# Antibody substitutions against a phage protein

The target is a phage protein, or possibly one domain of it: MDELVQDFKDMEKIDHTSEDSYIEKLLKRSYEKLQRDYGKFDIDKNLIGRELVLNRARYAYQDLLEYFNENYRVDLIDFGISLVEVEDDEETI

The starting antibody Fv, numbered sequentially along each chain, is: VH: QITLKESGPTLVKPTQTLTLTCTVSGFSLTEYYVHWIRQPPGKALEWLGVIDPDGKTTYNAAFMSRLTITKDNSKNQVVLTMNNMDPVDTATYYCARGDYDIGGFDYWGQGTLVTVSS VL: DIQMTQSPSSLSASVGDRVTITCKASQDVHKLLAWYQQKPGKAPKLLIYDARNRFTGVPDRFSGSGYGTDFTFTISSLQPEDIATYFCQQYGSDEYTFGQGTKLEIK

The predicted pose of the binder on its target:
């Protein structure tokens, strides 16, 4: 999580720590939401998922979250397909 | 159906330790937060603390010296322990579910009134 | 910690009236604020989360707005079943705090 917060801050060009707790909340929300909508994944191993978590949190930070799904539609479809392929290789719940 | 239910003693003497159990159903303690909140009669709600899916706790600073929150994921139970009870601790005690996606407390137990009296 | 100042402390209004309640936070909570309804003898019910999003099953007459430190909760057309106490709650920090509440009565 600390590396993810730093990646977020680098992307948004934030050079202070006063919002670190808020940024962490946005990132955790985005990770949980994507796992709930598409399935569980390891954020350190799934680079597509990691990028989606970061960008969803950035949209939330800029108060633009309602545009995220439309703007990332293709990426979200590709992400969902990638998780189904992993589930087929491992026994599903 | 998502439910939370508080159980434990309804009468406690001053200086005694209160132990309340929140039994949950319809969701996993490994995926959701459980909070404890109390409401003294006729007064505002006071947040006491939380246990997260990983078992990490955060407490209200005013209470942290006498609070412990623990859980047993397999029993669907979250336990509040509050030491050195005083008559001012008389309140209805609630457990409630928290979720990252919905920032408030989306499901609450019915509450249990705990009276601290000699 | 972050203090929530809610006003008014009580309010009397007629069926059909527009009702407005405010909360002010002592520090920036961004949009991380909820509104609850509590009827006597009952647990609170979540109405609004993240300042403006209605929780599932909440009627359209309930709405919220605001960002940062100043927040508003509105009932667009008061109904008899809306008699209750209403609370705001911030979750912008690791310690959550509630407003003192607004007791709403029907004239």
């Amino acid at each position: 999580m600390d590396e993810l917060v730093q990646d977020f801050k680098d992307m948004e060009k934030i050079d202070h720590t006063s919002e670190d707790s808020y940024i962490e909340k946005l990132l955790k929300r985005s990770y949980e939401k994507l796992q709930r909508d598409y399935g569980k994944f390891d954020i350190d191993k799934n680079l597509i998922g990691r990028e989606l978590v970061l960008n969803r949190a950035r949209y939330a930070y800029q108060d633009l979250l309602e545009y995220f799904n439309e703007n990332y539609r293709v990426d979200l479809i590709d992400f969902g397909i990638s998780l189904v392929e992993v589930e087929d290789d491992e026994e599903t719940i | 159906q998502i439910t939370l239910k508080e159980s434990g003693p309804t009468l406690v003497k001053p200086t005694q330790t209160l132990t309340l159990t929140c039994t949950v159903s319809g969701f996993s303690l490994t995926e959701y937060y459980v909070h404890w909140i109390r409401q003294p009669p006729g007064k505002a709600l006071e947040w006491l603390g939380v246990i997260d899916p990983d078992g990490k706790t955060t407490y209200n600073a005013a209470f942290m010296s006498r609070l412990t929150i623990t859980k047993d994921n397999s029993k669907n139970q979250v336990v509040l322990t509050m030491n050195n009870m005083d008559p001012v601790d008389t309140a209805t005690y609630y457990c409630a579910r928290g979720d990252y996606d919905i920032g408030g407390f989306d499901y609450w137990g019915q509450g249990t009134l705990v009276t601290v009296s000699s | 910690d972050i203090q929530m100042t809610q006003s008014p402390s009580s309010l009397s209004a007629s069926v059909g009236d527009r009702v407005t309640i405010t909360c002010k936070a002592s520090q920036d909570v961004h949009k991380l604020l909820a509104w609850y309804q509590q009827k006597p003898g009952k647990a609170p019910k979540l109405l609004i989360y993240d300042a403006r999003n209605r929780f599932t099953g909440v009627p359209d007459r309930f709405s919220g707005s605001g960002y940062g430190t100043d927040f508003t909760f509105t009932i667009s057309s008061l109904q008899p079943e809306d008699i209750a106490t209403y609370f705001c709650q911030q979750y912008g920090s690791d310690e959550y705090t509630f407003g003192q509440g607004t007791k709403l009565e029907i004239k």

Every structure and effect described here is computed, not measured.

Trial 1. True or false: with light-chain H30F+Y91A, the antibody binds less well than the starting design?

Prediction: False; it is expected to bind better. Light-chain H30 in CDR-L1 hydrogen-bonds to target E19 and rests against target Y22. Phenylalanine gives up the bond and lies against both residues, which suggests that this patch suits a nonpolar ring. In CDR-L3, light-chain Y91 only grazes target K25 and R29, and alanine just brushes K25. Light-chain L32 also gains contact with that lysine. Neither substitution can take sole credit, and both enter the parent sequence, the best design so far and the basis for the next comparison.

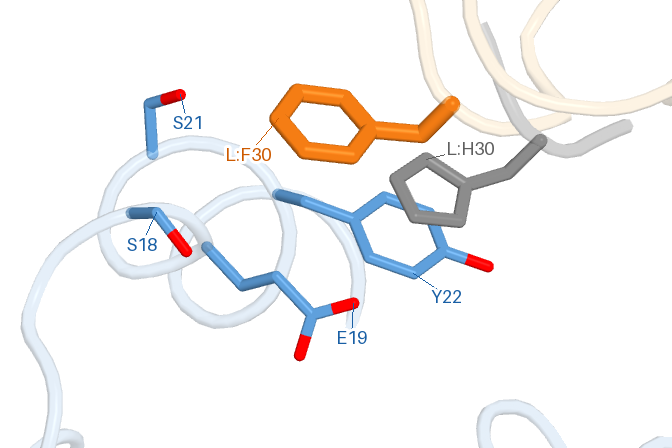
Light-chain H30F, with the old side chain in gray, the new one in orange, and target S18, E19, S21 and Y22 in blue. These views use one predicted model apiece and draw its polar contacts as dashes; the text counts only contacts that most of the models share.

Trial 2. What is the expected outcome of heavy-chain Y100G + light-chain F30Y?

Prediction: Probably unchanged binding. Heavy-chain Y100 in CDR-H3 leans on target R29 and E32. Glycine loses that packing but keeps the backbone hydrogen bond to R29. Light-chain Y30 stays against target Y22 and trades contact with target E19 for a hydrogen bond to target S21, while heavy-chain E31 settles against target R36. Gains and losses may cancel, and the parent sequence stands.

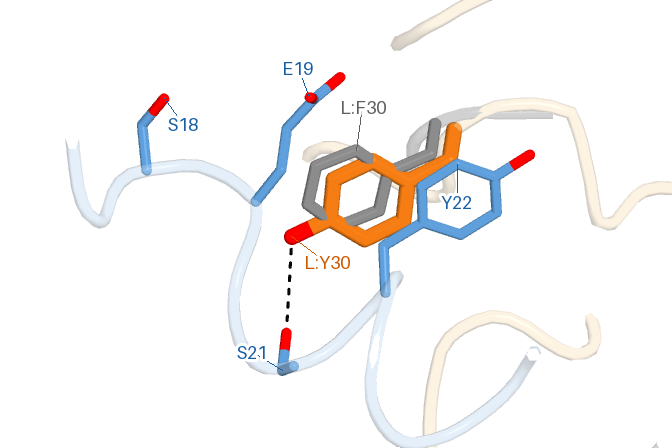
Light-chain F30Y with target S18, E19, S21 and Y22.

Trial 3. What's the verdict on heavy-chain Y32M + light-chain F30I?

Prediction: Unfavorable, with much weaker modelled binding. Heavy-chain Y32 in CDR-H1 lies against target R36, which methionine hardly reaches. Light-chain I30 still meets target E19 and Y22, but the salt bridge from light-chain D94 to target K25 disappears. Two aromatic rings go at once, so this trial cannot apportion the damage.

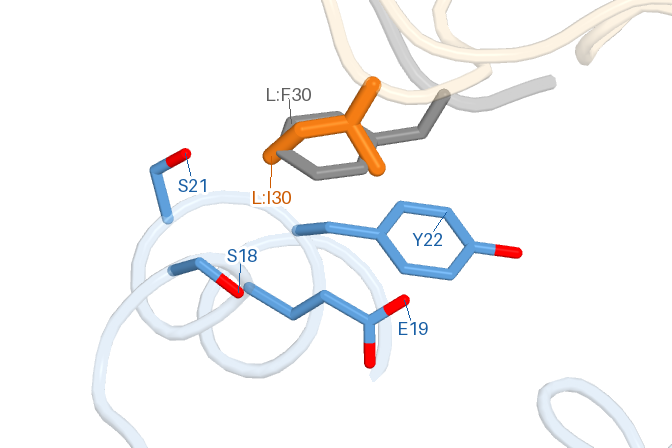
Light-chain F30I with target S18, E19, S21 and Y22.

Trial 4. True or false: with light-chain L32T, the antibody no longer binds as well as the parent sequence?

Prediction: True, it is expected to bind less well. Both side chains at this CDR-L1 position touch target Y22 and K25, but the shorter, more polar threonine probably covers them less well. Light-chain A91 gains a backbone hydrogen bond to target K25, while light-chain D94 loses its salt bridge there and heavy-chain E31 loses its backbone hydrogen bond to target R36.

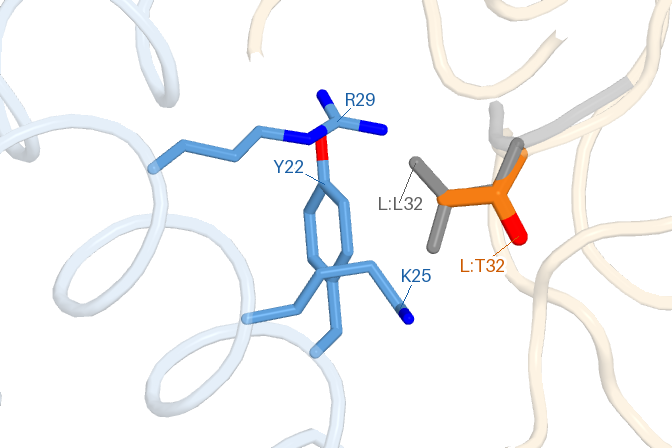
Light-chain L32T with target Y22, K25 and R29.

Trial 5. How is light-chain F30D expected to affect binding?

Prediction: Probably greatly diminished binding. The parent's phenylalanine covers target E19 and Y22. The variant cannot be placed reliably on the target, so its contacts are unknown. Aspartate plausibly does harm by removing the ring and bringing a negative charge near target E19.

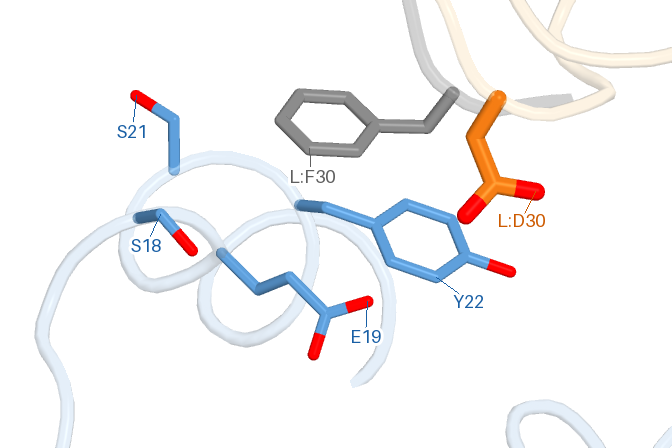
Light-chain F30D with target S18, E19, S21 and Y22.

Trial 6. What's the verdict on heavy-chain Y100Q + light-chain D50K?

Prediction: Unfavorable, with far weaker computed binding. In the parent sequence, both residues engage target R29, heavy-chain Y100 through packing and a backbone hydrogen bond, and light-chain D50 in CDR-L2 through a salt bridge. No dependable arrangement emerges for the variant. A lysine facing that arginine would likely be repelled, though losing the tyrosine ring may also contribute.

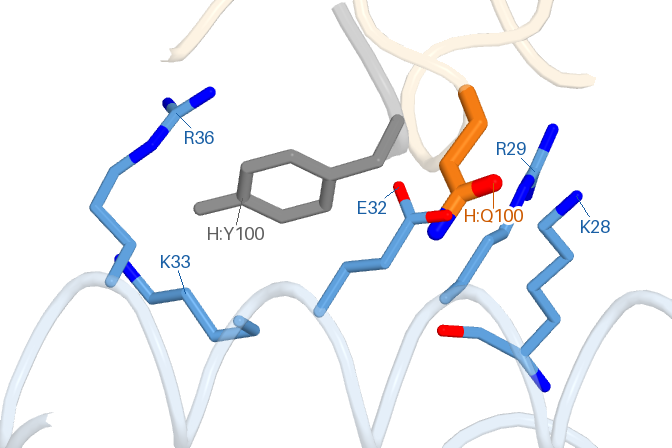
Heavy-chain Y100Q, laid onto the earlier design's pose, with target K28, R29, E32, K33 and R36.

Trial 7. True or false: heavy-chain D101E + light-chain K31I weakens binding?

Prediction: False; the variant is expected to bind about as well. Glutamate keeps the salt bridge that heavy-chain D101 in CDR-H3 makes with target R56, and its longer side chain also reaches target K33. In CDR-L1, isoleucine preserves light-chain K31's contact with target Y22 but forfeits a salt bridge to target D63 and a hydrogen bond to the backbone of target A60. The effects may offset each other or both be small. Neither substitution is kept.

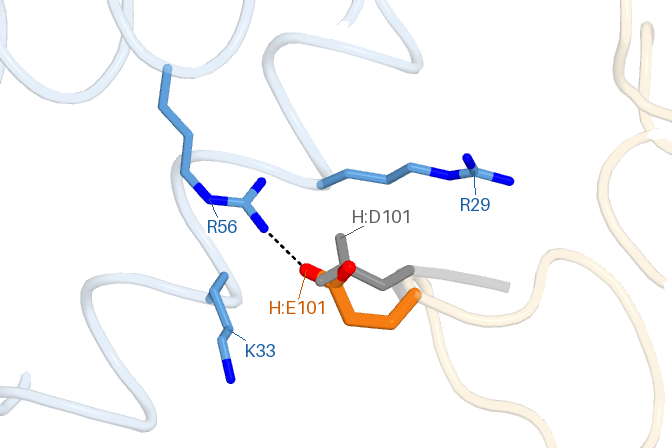
Heavy-chain D101E with target R29, K33 and R56.

Trial 8. What is the expected outcome of light-chain S93D?

Prediction: Probably little change in binding. Serine at this CDR-L3 position only skims target K25. Aspartate makes a backbone hydrogen bond to that lysine, but the neighboring light-chain D94 loses its salt bridge to it. One interaction seems to replace another, and the parent sequence stays.

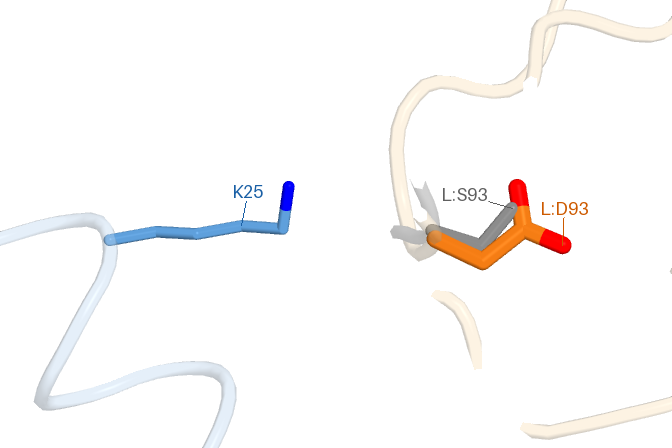
Light-chain S93D with target K25.

Trial 9. What's the verdict on heavy-chain D99Y?

Prediction: Neutral, with modelled binding about the same. This CDR-H3 aspartate forms a salt bridge with target R36, whereas tyrosine hydrogen-bonds to the arginine and lies against it. Arginine's flat, charged end can pair with an acid or a ring, which may explain the tie. Aspartate is retained.

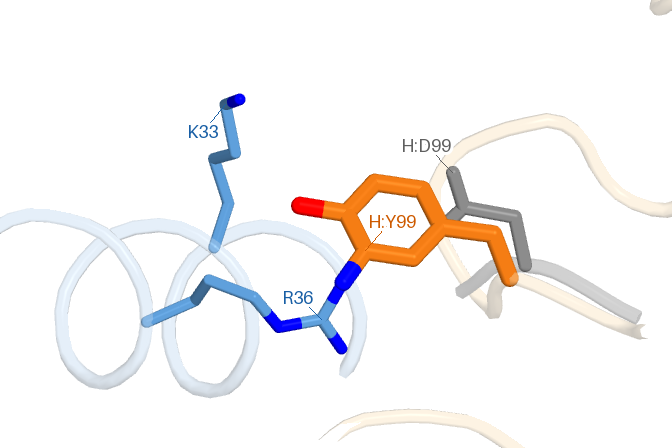
Heavy-chain D99Y with target K33 and R36.

Trial 10. True or false: with light-chain F30L, binding falls below that of the parent sequence?

Prediction: True, and the computed drop is large. The variant's position on the target is too uncertain to assign contacts. Leucine is hydrophobic, like phenylalanine, so nonpolar character alone appears insufficient against target E19 and Y22.

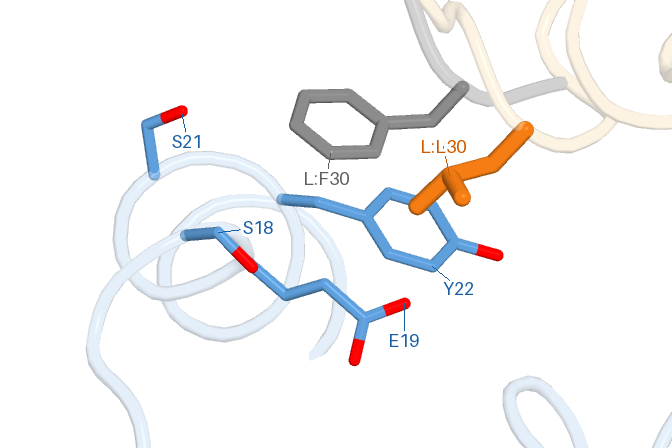
Light-chain F30L with target S18, E19, S21 and Y22.

Trial 11. What is the expected outcome of light-chain F30I on its own?

Prediction: Probably sharply diminished binding. Isoleucine touches target E19 and Y22, as phenylalanine does, yet two links elsewhere vanish: the light-chain D94 salt bridge to target K25 and the heavy-chain E31 backbone hydrogen bond to target R36. A branched side chain may seat the antibody differently from a flat ring. This substitution could account for the drop in trial 3 by itself.

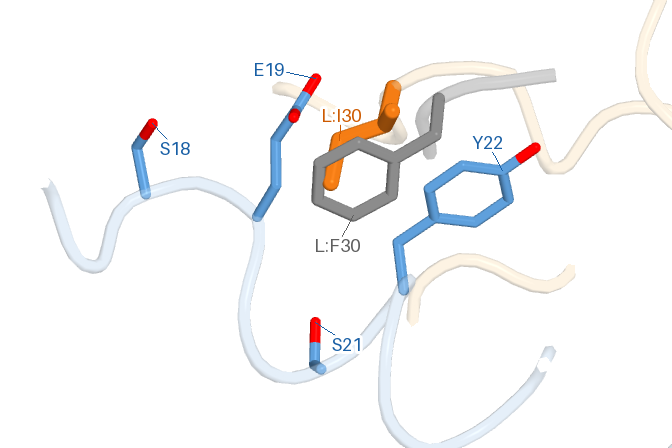
Light-chain F30I with target S18, E19, S21 and Y22.

Trial 12. What's the verdict on heavy-chain Y100K + light-chain F30Y?

Prediction: Unfavorable, with weaker modelled binding. Heavy-chain K100 keeps the backbone hydrogen bond to target R29 but loses the packing against target R29 and E32. Light-chain Y30 touches only target Y22. The neutral variant in trial 2 differs only in having glycine in place of this lysine, which implicates the lysine, perhaps because its positive charge sits poorly beside target R29.

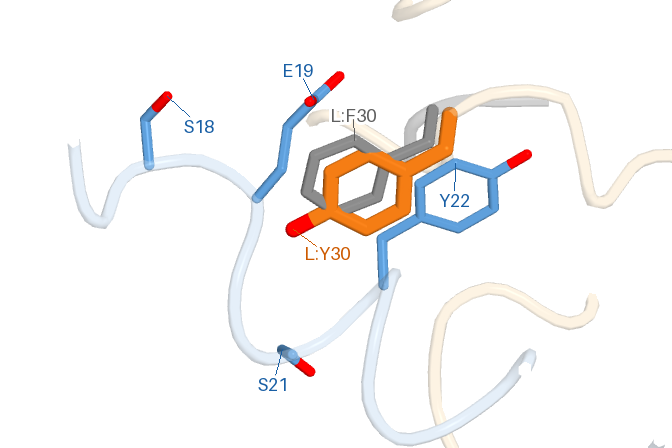
Light-chain F30Y with target S18, E19, S21 and Y22.

Trial 13. True or false: with light-chain R52K+G92L, the antibody no longer binds as well as the parent sequence?

Prediction: False; it is expected to bind better. In CDR-L2, lysine keeps arginine's salt bridge to target D63, though not its packing. In CDR-L3, glycine scarcely meets target K25, whereas leucine makes a backbone hydrogen bond to it and rests on target S21. Further backbone hydrogen bonds form from light-chain A91 to target K25 and from heavy-chain D101 to target R29. Added contact along this target helix may explain the gain, but the substitutions are not tested separately. Both join the parent sequence.

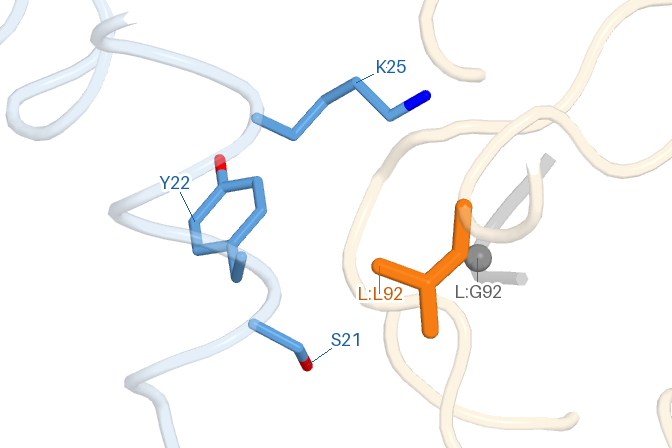
Light-chain G92L with target S21, Y22 and K25.

Trial 14. How is heavy-chain D101Q expected to affect binding?

Prediction: Probably improved binding. Aspartate has a salt bridge to target R56 and a backbone hydrogen bond to target R29. Glutamine instead hydrogen-bonds to the backbone of target R29 and lies along target R29 and K33. The longer, neutral amide can donate a hydrogen bond, and its fit against the helix apparently outweighs the lost charge pair. The gain comes even though heavy-chain Y32 leaves target R36 and light-chain K31 loses its bond to target A60. The substitution is carried forward.

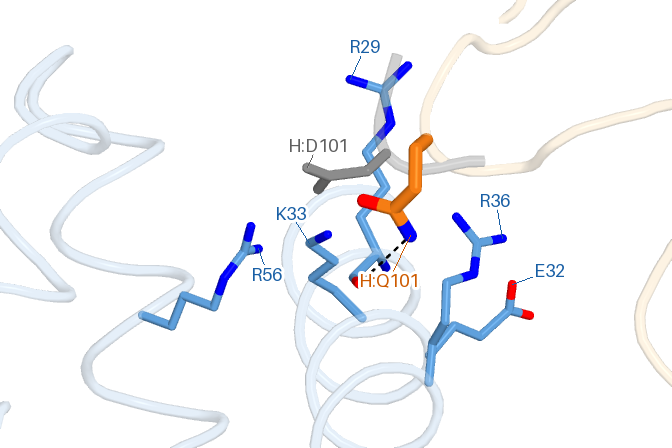
Heavy-chain D101Q with target R29, E32, K33, R36 and R56.

Trial 15. What's the verdict on heavy-chain Y33H?

Prediction: Neutral, with computed binding essentially unchanged. Histidine in CDR-H1 keeps tyrosine's hydrogen bond to target E32 without the packing. Heavy-chain E31 and Y32 regain contact with target R36, but heavy-chain Y100 lets go of target K25, and heavy-chain D99 comes close to the like-charged target E32. These shifts seem to balance, and tyrosine stays.

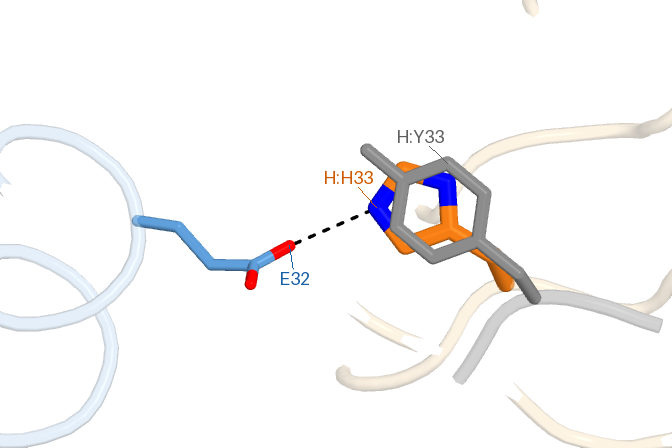
Heavy-chain Y33H with target E32.

Trial 16. True or false: heavy-chain Y33N + light-chain F30M weakens binding?

Prediction: True, the variant is expected to bind less well. Asparagine loses tyrosine's hold on target E32 and finds no lasting partner, and heavy-chain Y100 again parts from target K25. Methionine still touches target E19 and Y22 but lacks phenylalanine's rigid face. Either substitution could be responsible.

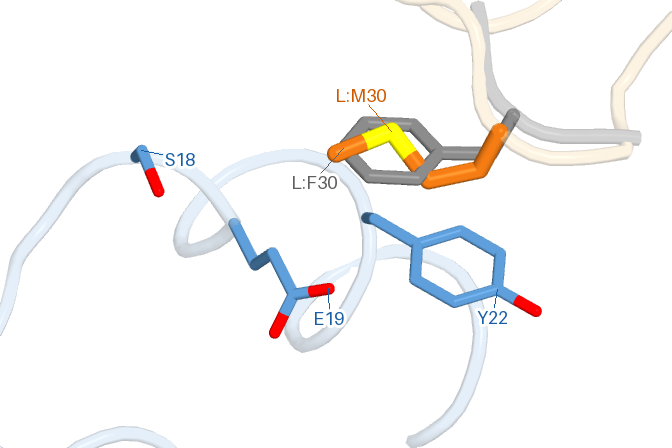
Light-chain F30M with target S18, E19 and Y22.

Trial 17. What is the expected outcome of heavy-chain Y33H+Q101E?

Prediction: Probably diminished binding. Histidine again keeps the hydrogen bond to target E32, while heavy-chain D99 nears that acid and heavy-chain Y100 loses its bond to target K25. Glutamate restores the salt bridge to target R56 but gives up glutamine's contacts with target R29 and K33. Since heavy-chain Y33H alone is neutral, glutamate is the likely cause, at least in this pairing.

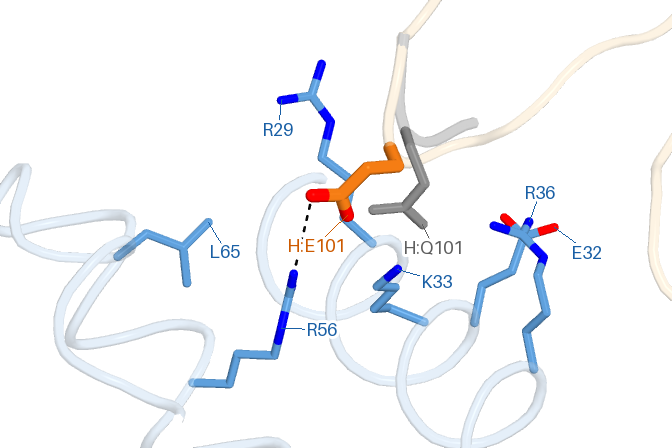
Heavy-chain Q101E with target R29, E32, K33, R36, R56 and L65.

The best design overall comes from trial 14 and carries heavy-chain D101Q with light-chain H30F+R52K+Y91A+G92L. It is predicted to bind far better than the start, and its interface is modelled with confidence.

Its sequence is: VH: QITLKESGPTLVKPTQTLTLTCTVSGFSLTEYYVHWIRQPPGKALEWLGVIDPDGKTTYNAAFMSRLTITKDNSKNQVVLTMNNMDPVDTATYYCARGDYQIGGFDYWGQGTLVTVSS VL: DIQMTQSPSSLSASVGDRVTITCKASQDVFKLLAWYQQKPGKAPKLLIYDAKNRFTGVPDRFSGSGYGTDFTFTISSLQPEDIATYFCQQALSDEYTFGQGTKLEIK

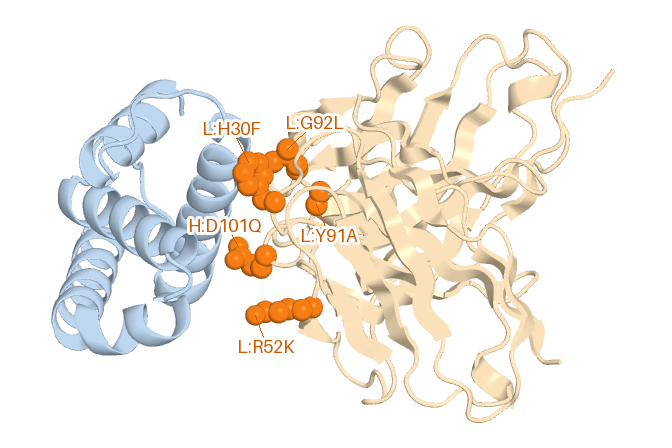
The final complex, with the target in pale blue, the antibody in pale orange, and side chains that differ from the start as orange spheres.

Against this target, the predictions most clearly favor an aromatic ring at light-chain position 30, with phenylalanine covering target E19 and Y22. Leucine is preferred to threonine at light-chain 32, and the best design adds another leucine at light-chain 92, against target S21 and Y22. At heavy-chain 101, they favor glutamine lying along target R29 and K33 over an acid reaching for target R56.

The rest of this largely basic site is met by acids and tyrosines. Light-chain D50 and D94 pair with target R29 and K25, and heavy-chain D54 and D99 with target K40 and R36, although tyrosine can replace D99. Heavy-chain Y100 spans target K25, K28, R29 and E32, and either tyrosine or histidine at heavy-chain 33 can hydrogen-bond to target E32. The predictions argue against aspartate, leucine or isoleucine at light-chain 30 and, on the less direct evidence of paired substitutions, against lysine at light-chain 50 or heavy-chain 100, where it would face target R29.